Side-chain swaps in a minibinder against a RelE/ParE family toxin

The site on this Bacillaceae type II toxin-antitoxin system toxin posed a problem of mixed chemistry. Aromatic and aliphatic side chains lay among acidic, basic and amide groups, so a binder had to cover greasy surface without stranding polar atoms. All structures and effects described here were computed, with designs judged at the predicted interface, and none was measured.

Target sequence: MEIKSNNDYEVIWIDRARIKLAEMSKFNIDPNLVFRRSLSLLSKDPKKVAYDLVNTDNDVGYEFNGYYWILINNVIVIYEVLDNENKVLVDASFFANTAWAHYVFWHIEPEDWDDIKF

Starting 65-residue binder: MSEKEKIKKIEKMLSSLSKMINALYKMLEQMEEYPDEVTENTLKQVFFRGIQPLIKIIKIIKEAQ

Backbone model:
Amino acid sequence: MEIKSNNDYEVIWIDRARIKLAEMSKFNIDPNLVFRRSLSLLSKDPKKVAYDLVNTDNDVGYEFNGYYWILINNVIVIYEVLDNENKVLVDASFFANTAWAHYVFWHIEPEDWDDIKF
Amino acid sequence: MSEKEKIKKIEKMLSSLSKMINALYKMLEQMEEYPDEVTENTLKQVFFRGIQPLIKIIKIIKEAQ
């Protein structure tokens, strides 16, 4: 009887993304918790757990269009899935509670942020 | 603002709301297993900012009456 093996993905953070995550400790974020959770969440079915693909006209965010993203403890984690290598590459991370992130990932216009005042 | 411009703005607002709702469902599924005050704060901010277009659509409709 064959036991179907767990086809876990190896989750690899590019150094720049890992450094950016560490810098977020200034926002009361635990970088080690985010890192460990990313390994758990993205190793099993990384395409299914994704919130969406990045799709923005923002000139900084545009370079990530077509990459997957997920939110972990107020950190946007942007990644690609390399099925032929059974790997997930985390290419970038960003603090989520900014007008830029709200626009890029949730499509909330920056102007609407100021319109709350009426 | 012209009628065409109003319609385009409403369409963009509705598209944003749809994508925000999908992201919120994903967050809520994960929060059942991994509750976190920091993630809750992001969810609140996204929600309150995301409903502003709906409030504006309601105002436009009411003013047309």
């Amino acid at each position: 009887m064959e036991i179907k093996s767990n086809n876990d993905y190896e989750v690899i953070w590019i150094d720049r993304a890992r450094i950016k995550l560490a810098e977020m400790s200034k926002f009361n974020i635990d970088p080690n918790l985010v890192f460990r959770r990313s390994l758990s969440l993205l190793s099993k079915d990384p395409k299914k757990v994704a919130y969406d693909l990045v799709n923005t006209d923002n000139d900084v965010g545009y370079e990530f269009n077509g990459y997957y993203w997920i939110l972990i403890n107020n950190v946007i984690v942007i990644y690609e899935v390399l099925d032929n290598e059974n790997k997930v590459l985390v290419d970038a991370s960003f603090f989520a509670n900014t007008a830029w992130a709200h626009y890029v990932f949730w499509h909330i216009e920056p102007e609407d942020w100021d319109d709350i005042k009426f | 603002m012209s009628e065409k411009e109003k319609i385009k703005k409403i369409e963009k607002m509705l598209s944003s709301l749809s994508k925000m709702i999908n992201a919120l469902y994903k967050m809520l599924e994960q929060m059942e297993e991994y509750p976190d005050e920091v993630t809750e704060n992001t969810l609140k901010q996204v929600f309150f900012r995301g409903i502003q277009p709906l409030i504006k659509i309601i105002k436009i409709i009411k003013e047309a009456q």

Each mutant was built on the baseline, meaning the best design up to that point, and compared with it. All swaps were in the binder.

The first mutant was p.Lys19Glu + p.Gln52Arg, one swap in each helix. The starting design had no reliable placement on the target, so neither old residue had known partners. Predicted binding was reduced. The mutant could not be placed reliably either, leaving the cause unclear.

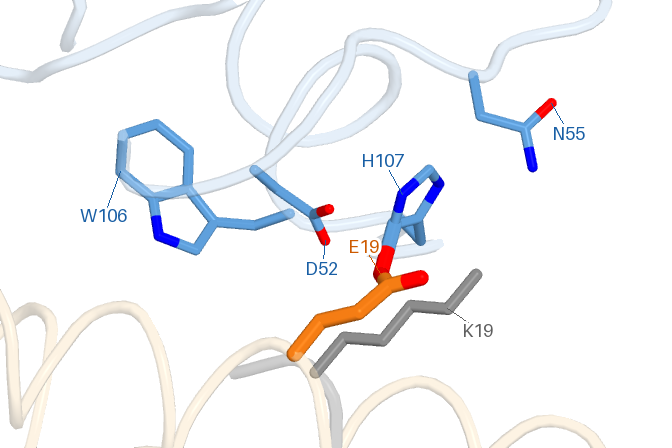
The p.Lys19Glu swap near target Asp52, Trp106 and His107, with the old side chain gray, the new one orange and target residues blue. The close-ups each come from a single predicted structure, whose polar contacts are dashed; the text counts only contacts that most of the models share.

In p.Glu33Asp, an acid in helix 1, likewise without assignable contacts, was shortened by one carbon. The mutant was predicted to bind far better and became the baseline. The binder now had a credible position, yet Asp33 made no consistent contact with the target, so any benefit was presumably indirect.

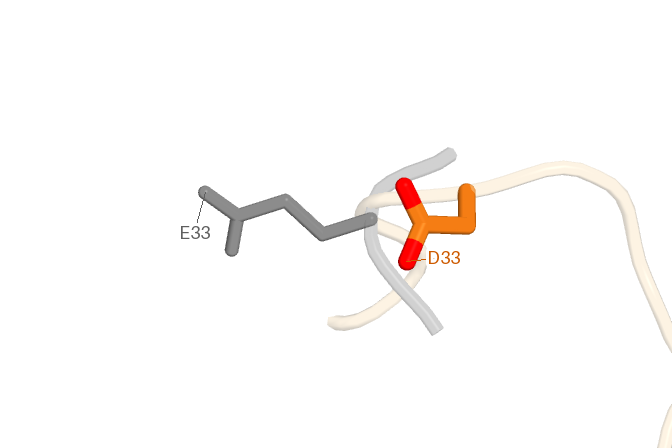
The p.Glu33Asp swap, with the old binder overlaid on the new pose and no target residue near enough to draw.

The swap p.Ser16Asn replaced a helix 1 serine that hydrogen-bonded to the backbone of target Trp106 and His107. It was predicted to impair binding. Asn16 kept the bond to Trp106 but not to His107, and the binder shifted. The small hydroxyl probably fitted this close approach better than an amide.

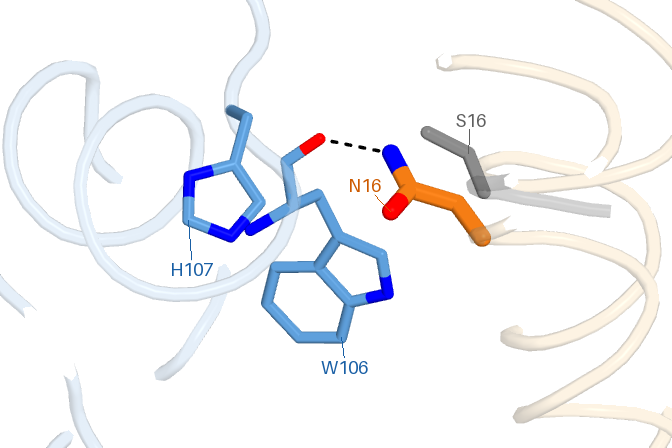
The p.Ser16Asn swap beside target Trp106 and His107, with the old binder overlaid on the new pose.

With p.Gln30Glu, a helix 1 amide resting against target Leu41 and Val49 became an acid. This was computed to be strongly unfavorable. The binder could no longer be placed with confidence, possibly because a charge beside hydrophobic residues is costly to strip of water.

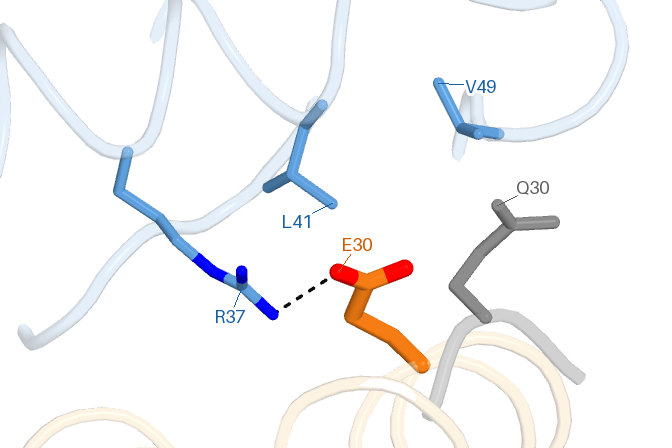
The p.Gln30Glu swap near target Arg37, Leu41 and Val49.

In helix 2, p.Gln52Lys changed a residue lying against target Trp113 and Ile116. Predicted binding was greatly improved, and the swap was carried forward. Lys52 kept both partners, hydrogen-bonded to their backbone and also reached target Phe118. Lysine likely suited the spot because its carbon chain could cover hydrophobic groups while its amine reached backbone carbonyls.

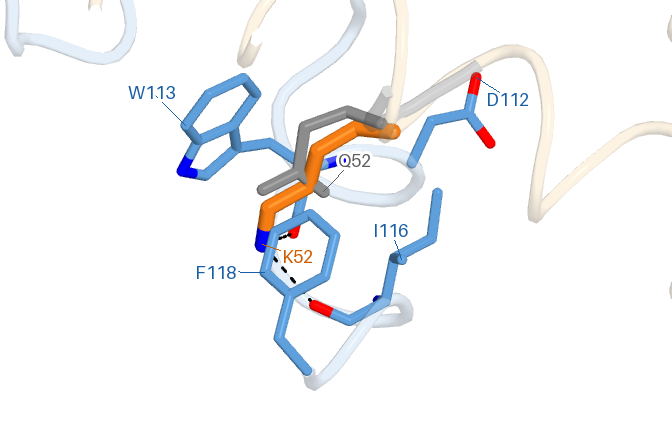
The p.Gln52Lys swap with target Trp113, Ile116 and Phe118.

The mutant p.Val38Pro altered a residue early in helix 2 that touched target Leu33 and Arg37. It was predicted to bind much worse. Pro38 met target Leu33 and Asn73 but left Arg37, and binder Thr42 lost its hydrogen bond to the Asn73 backbone. The rigid ring may have changed how this end of the helix sat.

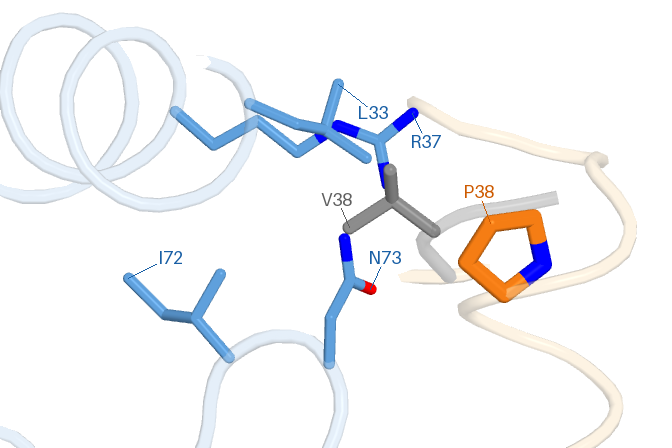
The p.Val38Pro swap with target Leu33, Arg37 and Asn73.

One turn along, p.Thr42Glu replaced the threonine that made that hydrogen bond in the baseline and leaned on target Leu71. Predicted binding was sharply reduced. No dependable placement remained, which suggested that a long, charged side chain could not stand in for a compact hydroxyl-bearing one.

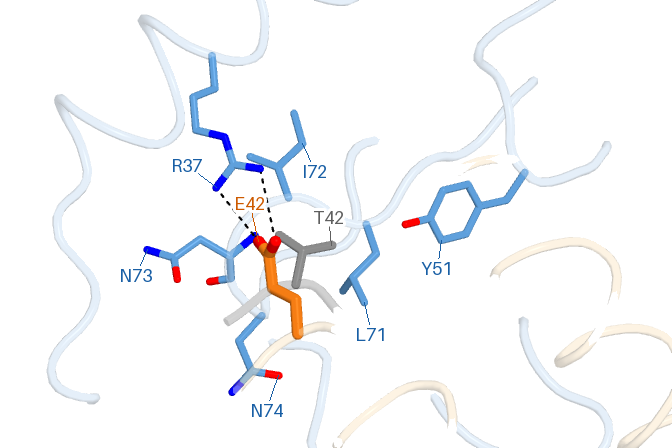
The p.Thr42Glu swap near target Leu71, Ile72, Asn73 and Asn74.

The swap p.Gln45Lys put a positive charge where a helix 2 glutamine had touched target Asn74. It was computed to be highly unfavorable. The binder shifted, Lys45 lay against target Asn97, and binder Met13 lost target Asp112. The lysine apparently was not accommodated in the existing arrangement.

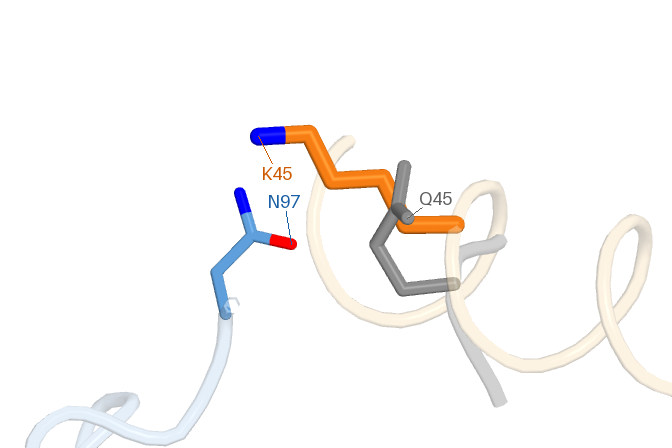
The p.Gln45Lys swap beside target Asn97, with the old binder overlaid on the new pose.

In p.Gln45Lys + p.Pro53Val, the same swap beside target Asn74 was paired with replacement of a helix 2 proline that touched target Ile108. The pair was predicted to improve binding, and both swaps entered the baseline. Lys45 now lay against target Asn73 and Asn74, Val53 met target Ile116, and binder Arg49 gained a hydrogen bond to target Asn97. Comparison with the previous mutant pointed to Val53, perhaps because it restored a backbone NH within the helix, although it was never tried without Lys45.

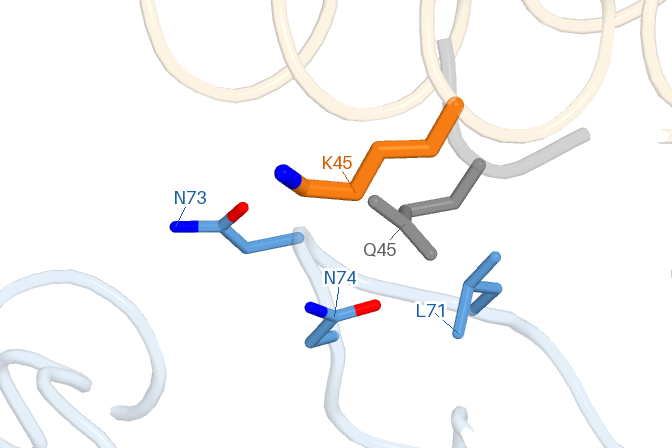
The p.Gln45Lys swap with target Leu71, Asn73 and Asn74.

The swap p.Arg49Leu removed a helix 2 arginine that hydrogen-bonded to target Asn97, His102 and the Ile116 backbone while lying against His102, Trp113, Ile116 and Phe118. The mutant was predicted to bind far worse. Leu49 found plenty of packing, including target Trp106 and Ile108, but made no hydrogen bonds. Hydrophobic contact alone seemed unable to replace the guanidinium group.

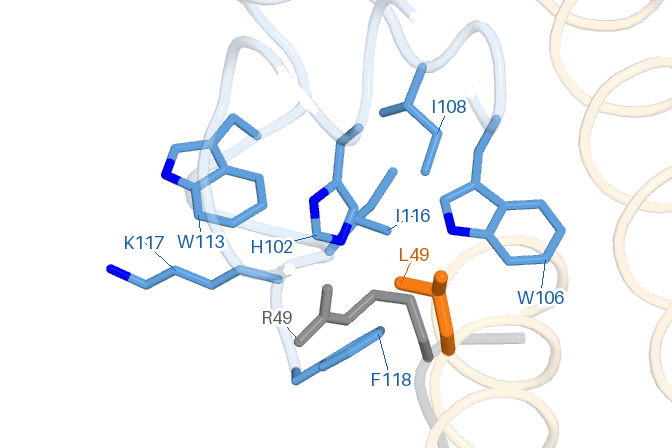
The p.Arg49Leu swap among target His102, Trp106, Ile108, Trp113, Ile116 and Phe118.

The mutant p.Ser16Asp + p.Arg49Ile changed that arginine together with the serine bonded to the backbone of target Trp106 and His107. Predicted binding was greatly reduced. Asp16 merely packed against target His107, and Ile49 against target Ile108 and Trp113. The binder moved, and its Lys9 and Lys12 lost salt bridges to target Glu111 and Glu109. Both swaps removed hydrogen bonds, so neither could be singled out.

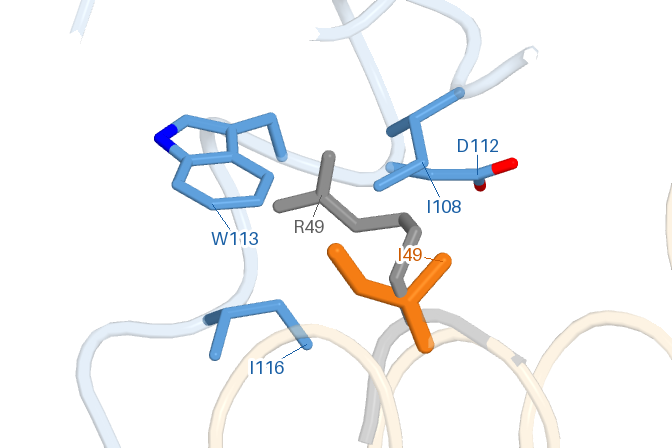
The p.Arg49Ile swap near target Ile108, Trp113 and Ile116, with the old binder overlaid on the new pose.

Next, p.Val38Pro was tried on the updated baseline, where the valine touched target Arg37. It was computed to be strongly unfavorable. Pro38 traded Arg37 for target Leu33, and binder Lys45 lost target Asn73, again suggesting that proline unsettled this end of helix 2.

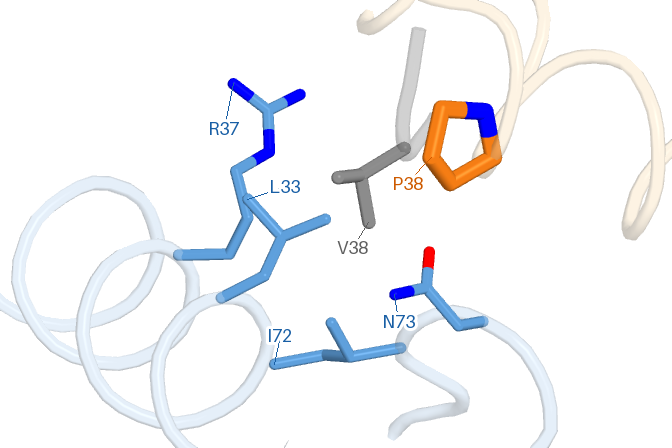
The p.Val38Pro swap near target Leu33, Arg37, Ile72 and Asn73.

The swap p.Thr42Glu also recurred, with the threonine now against target Leu71 and Asn73 and still bonded to the Asn73 backbone. It was predicted to impair binding severely. Glu42 only grazed the target, and binder Thr39 and Lys45 lost contacts too. A carboxylate cannot donate a hydrogen bond as a hydroxyl does, which may explain both glutamate results.

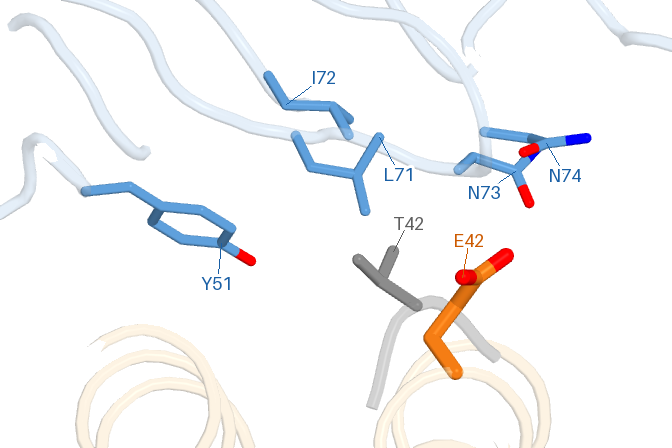
The p.Thr42Glu swap with target Leu71, Asn73 and Asn74.

With p.Gln30Ile, the glutamine touching target Leu41 became a branched hydrophobic residue. The mutant was predicted to bind worse. Ile30 met target Val49 instead, and although binder Asp33 gained a salt bridge to target Lys48, binder Asp36 lost its bridge to target Arg37. Taken with the glutamate result, this suggested that both an unbranched shape and a neutral tip mattered here.

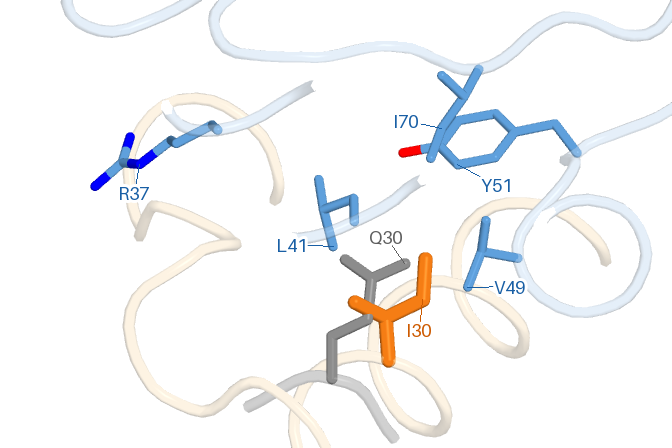
The p.Gln30Ile swap near target Arg37, Leu41 and Val49.

The mutant p.Leu28Val + p.Arg49Leu combined a helix 1 position that had no regular target partner with the arginine bonded to target Asn97, His102 and Ile116. Predicted binding was much reduced. Val28 stayed clear of the target, while Leu49 again packed without hydrogen bonds, the likely source of the loss.

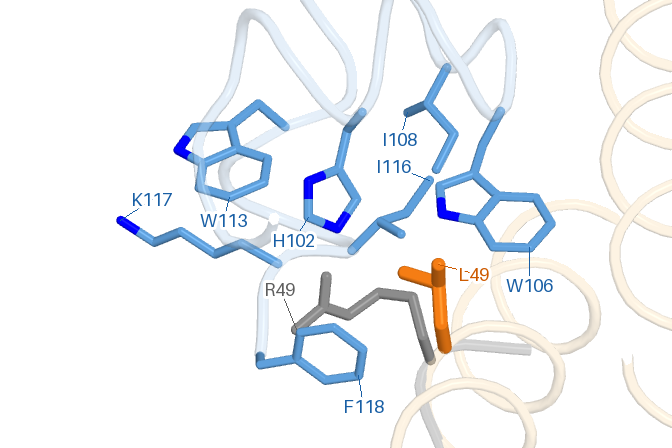
The p.Arg49Leu swap with target His102, Trp106, Ile108 and Phe118.

On its own, p.Leu28Val trimmed that noncontacting leucine. Predicted binding was essentially unchanged, and the baseline was kept. Val28 had no regular partner either, which supported attributing the previous loss to Leu49.

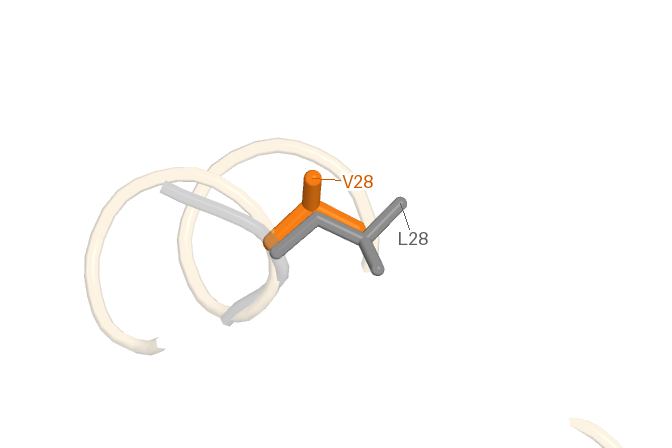
The p.Leu28Val swap, with no target residue near enough to draw.

In p.Gln30Ile + p.Glu37Asp, the glutamine against target Leu41 was changed along with a helix 2 acid that made no consistent target contact. The pair was computed to be very unfavorable. Ile30 only brushed target Leu41 and Ile70, and Asp37 remained without a partner. The loss exceeded that of p.Gln30Ile alone, but the contacts did not explain how Asp37 added to it.

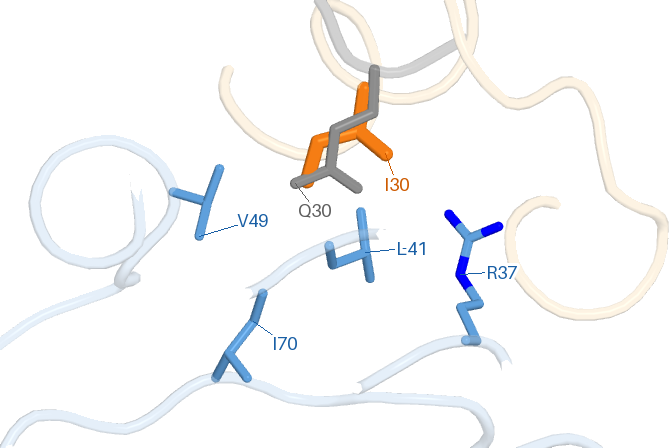
The p.Gln30Ile swap near target Leu41, Val49 and Ile70.

The best design overall was p.Glu33Asp + p.Gln45Lys + p.Gln52Lys + p.Pro53Val. It had a confidently modelled interface and was predicted to bind far better than the start.

Final binder: MSEKEKIKKIEKMLSSLSKMINALYKMLEQMEDYPDEVTENTLKKVFFRGIKVLIKIIKIIKEAQ

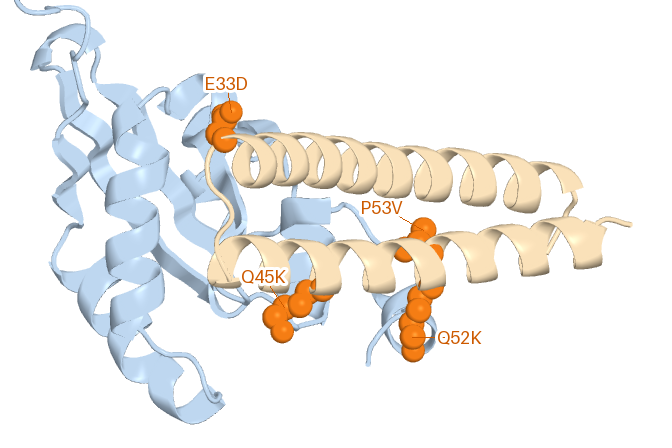
The whole final complex, with the target pale blue, the binder pale orange and side chains that differ from the start as orange spheres.

The predictions favored long, basic side chains at binder positions 49 and 52, combining packing around target Ile116 and Phe118 with hydrogen bonds. They also favored small hydroxyl residues against target backbone, with Ser16 at Trp106 and His107 and Thr42 at Asn73. Neutral Gln30 suited target Leu41, Val38 suited target Arg37, and Asp33 was preferred to glutamate without touching the target. Binder Lys9, Lys12, Lys19 and Lys56 formed salt bridges with target acids, though none was varied alone. The swaps to avoid, by these predictions, were aliphatic residues at 49, asparagine at 16, glutamate at 30 or 42, isoleucine at 30, proline at 38, and lysine at 45 without Val53.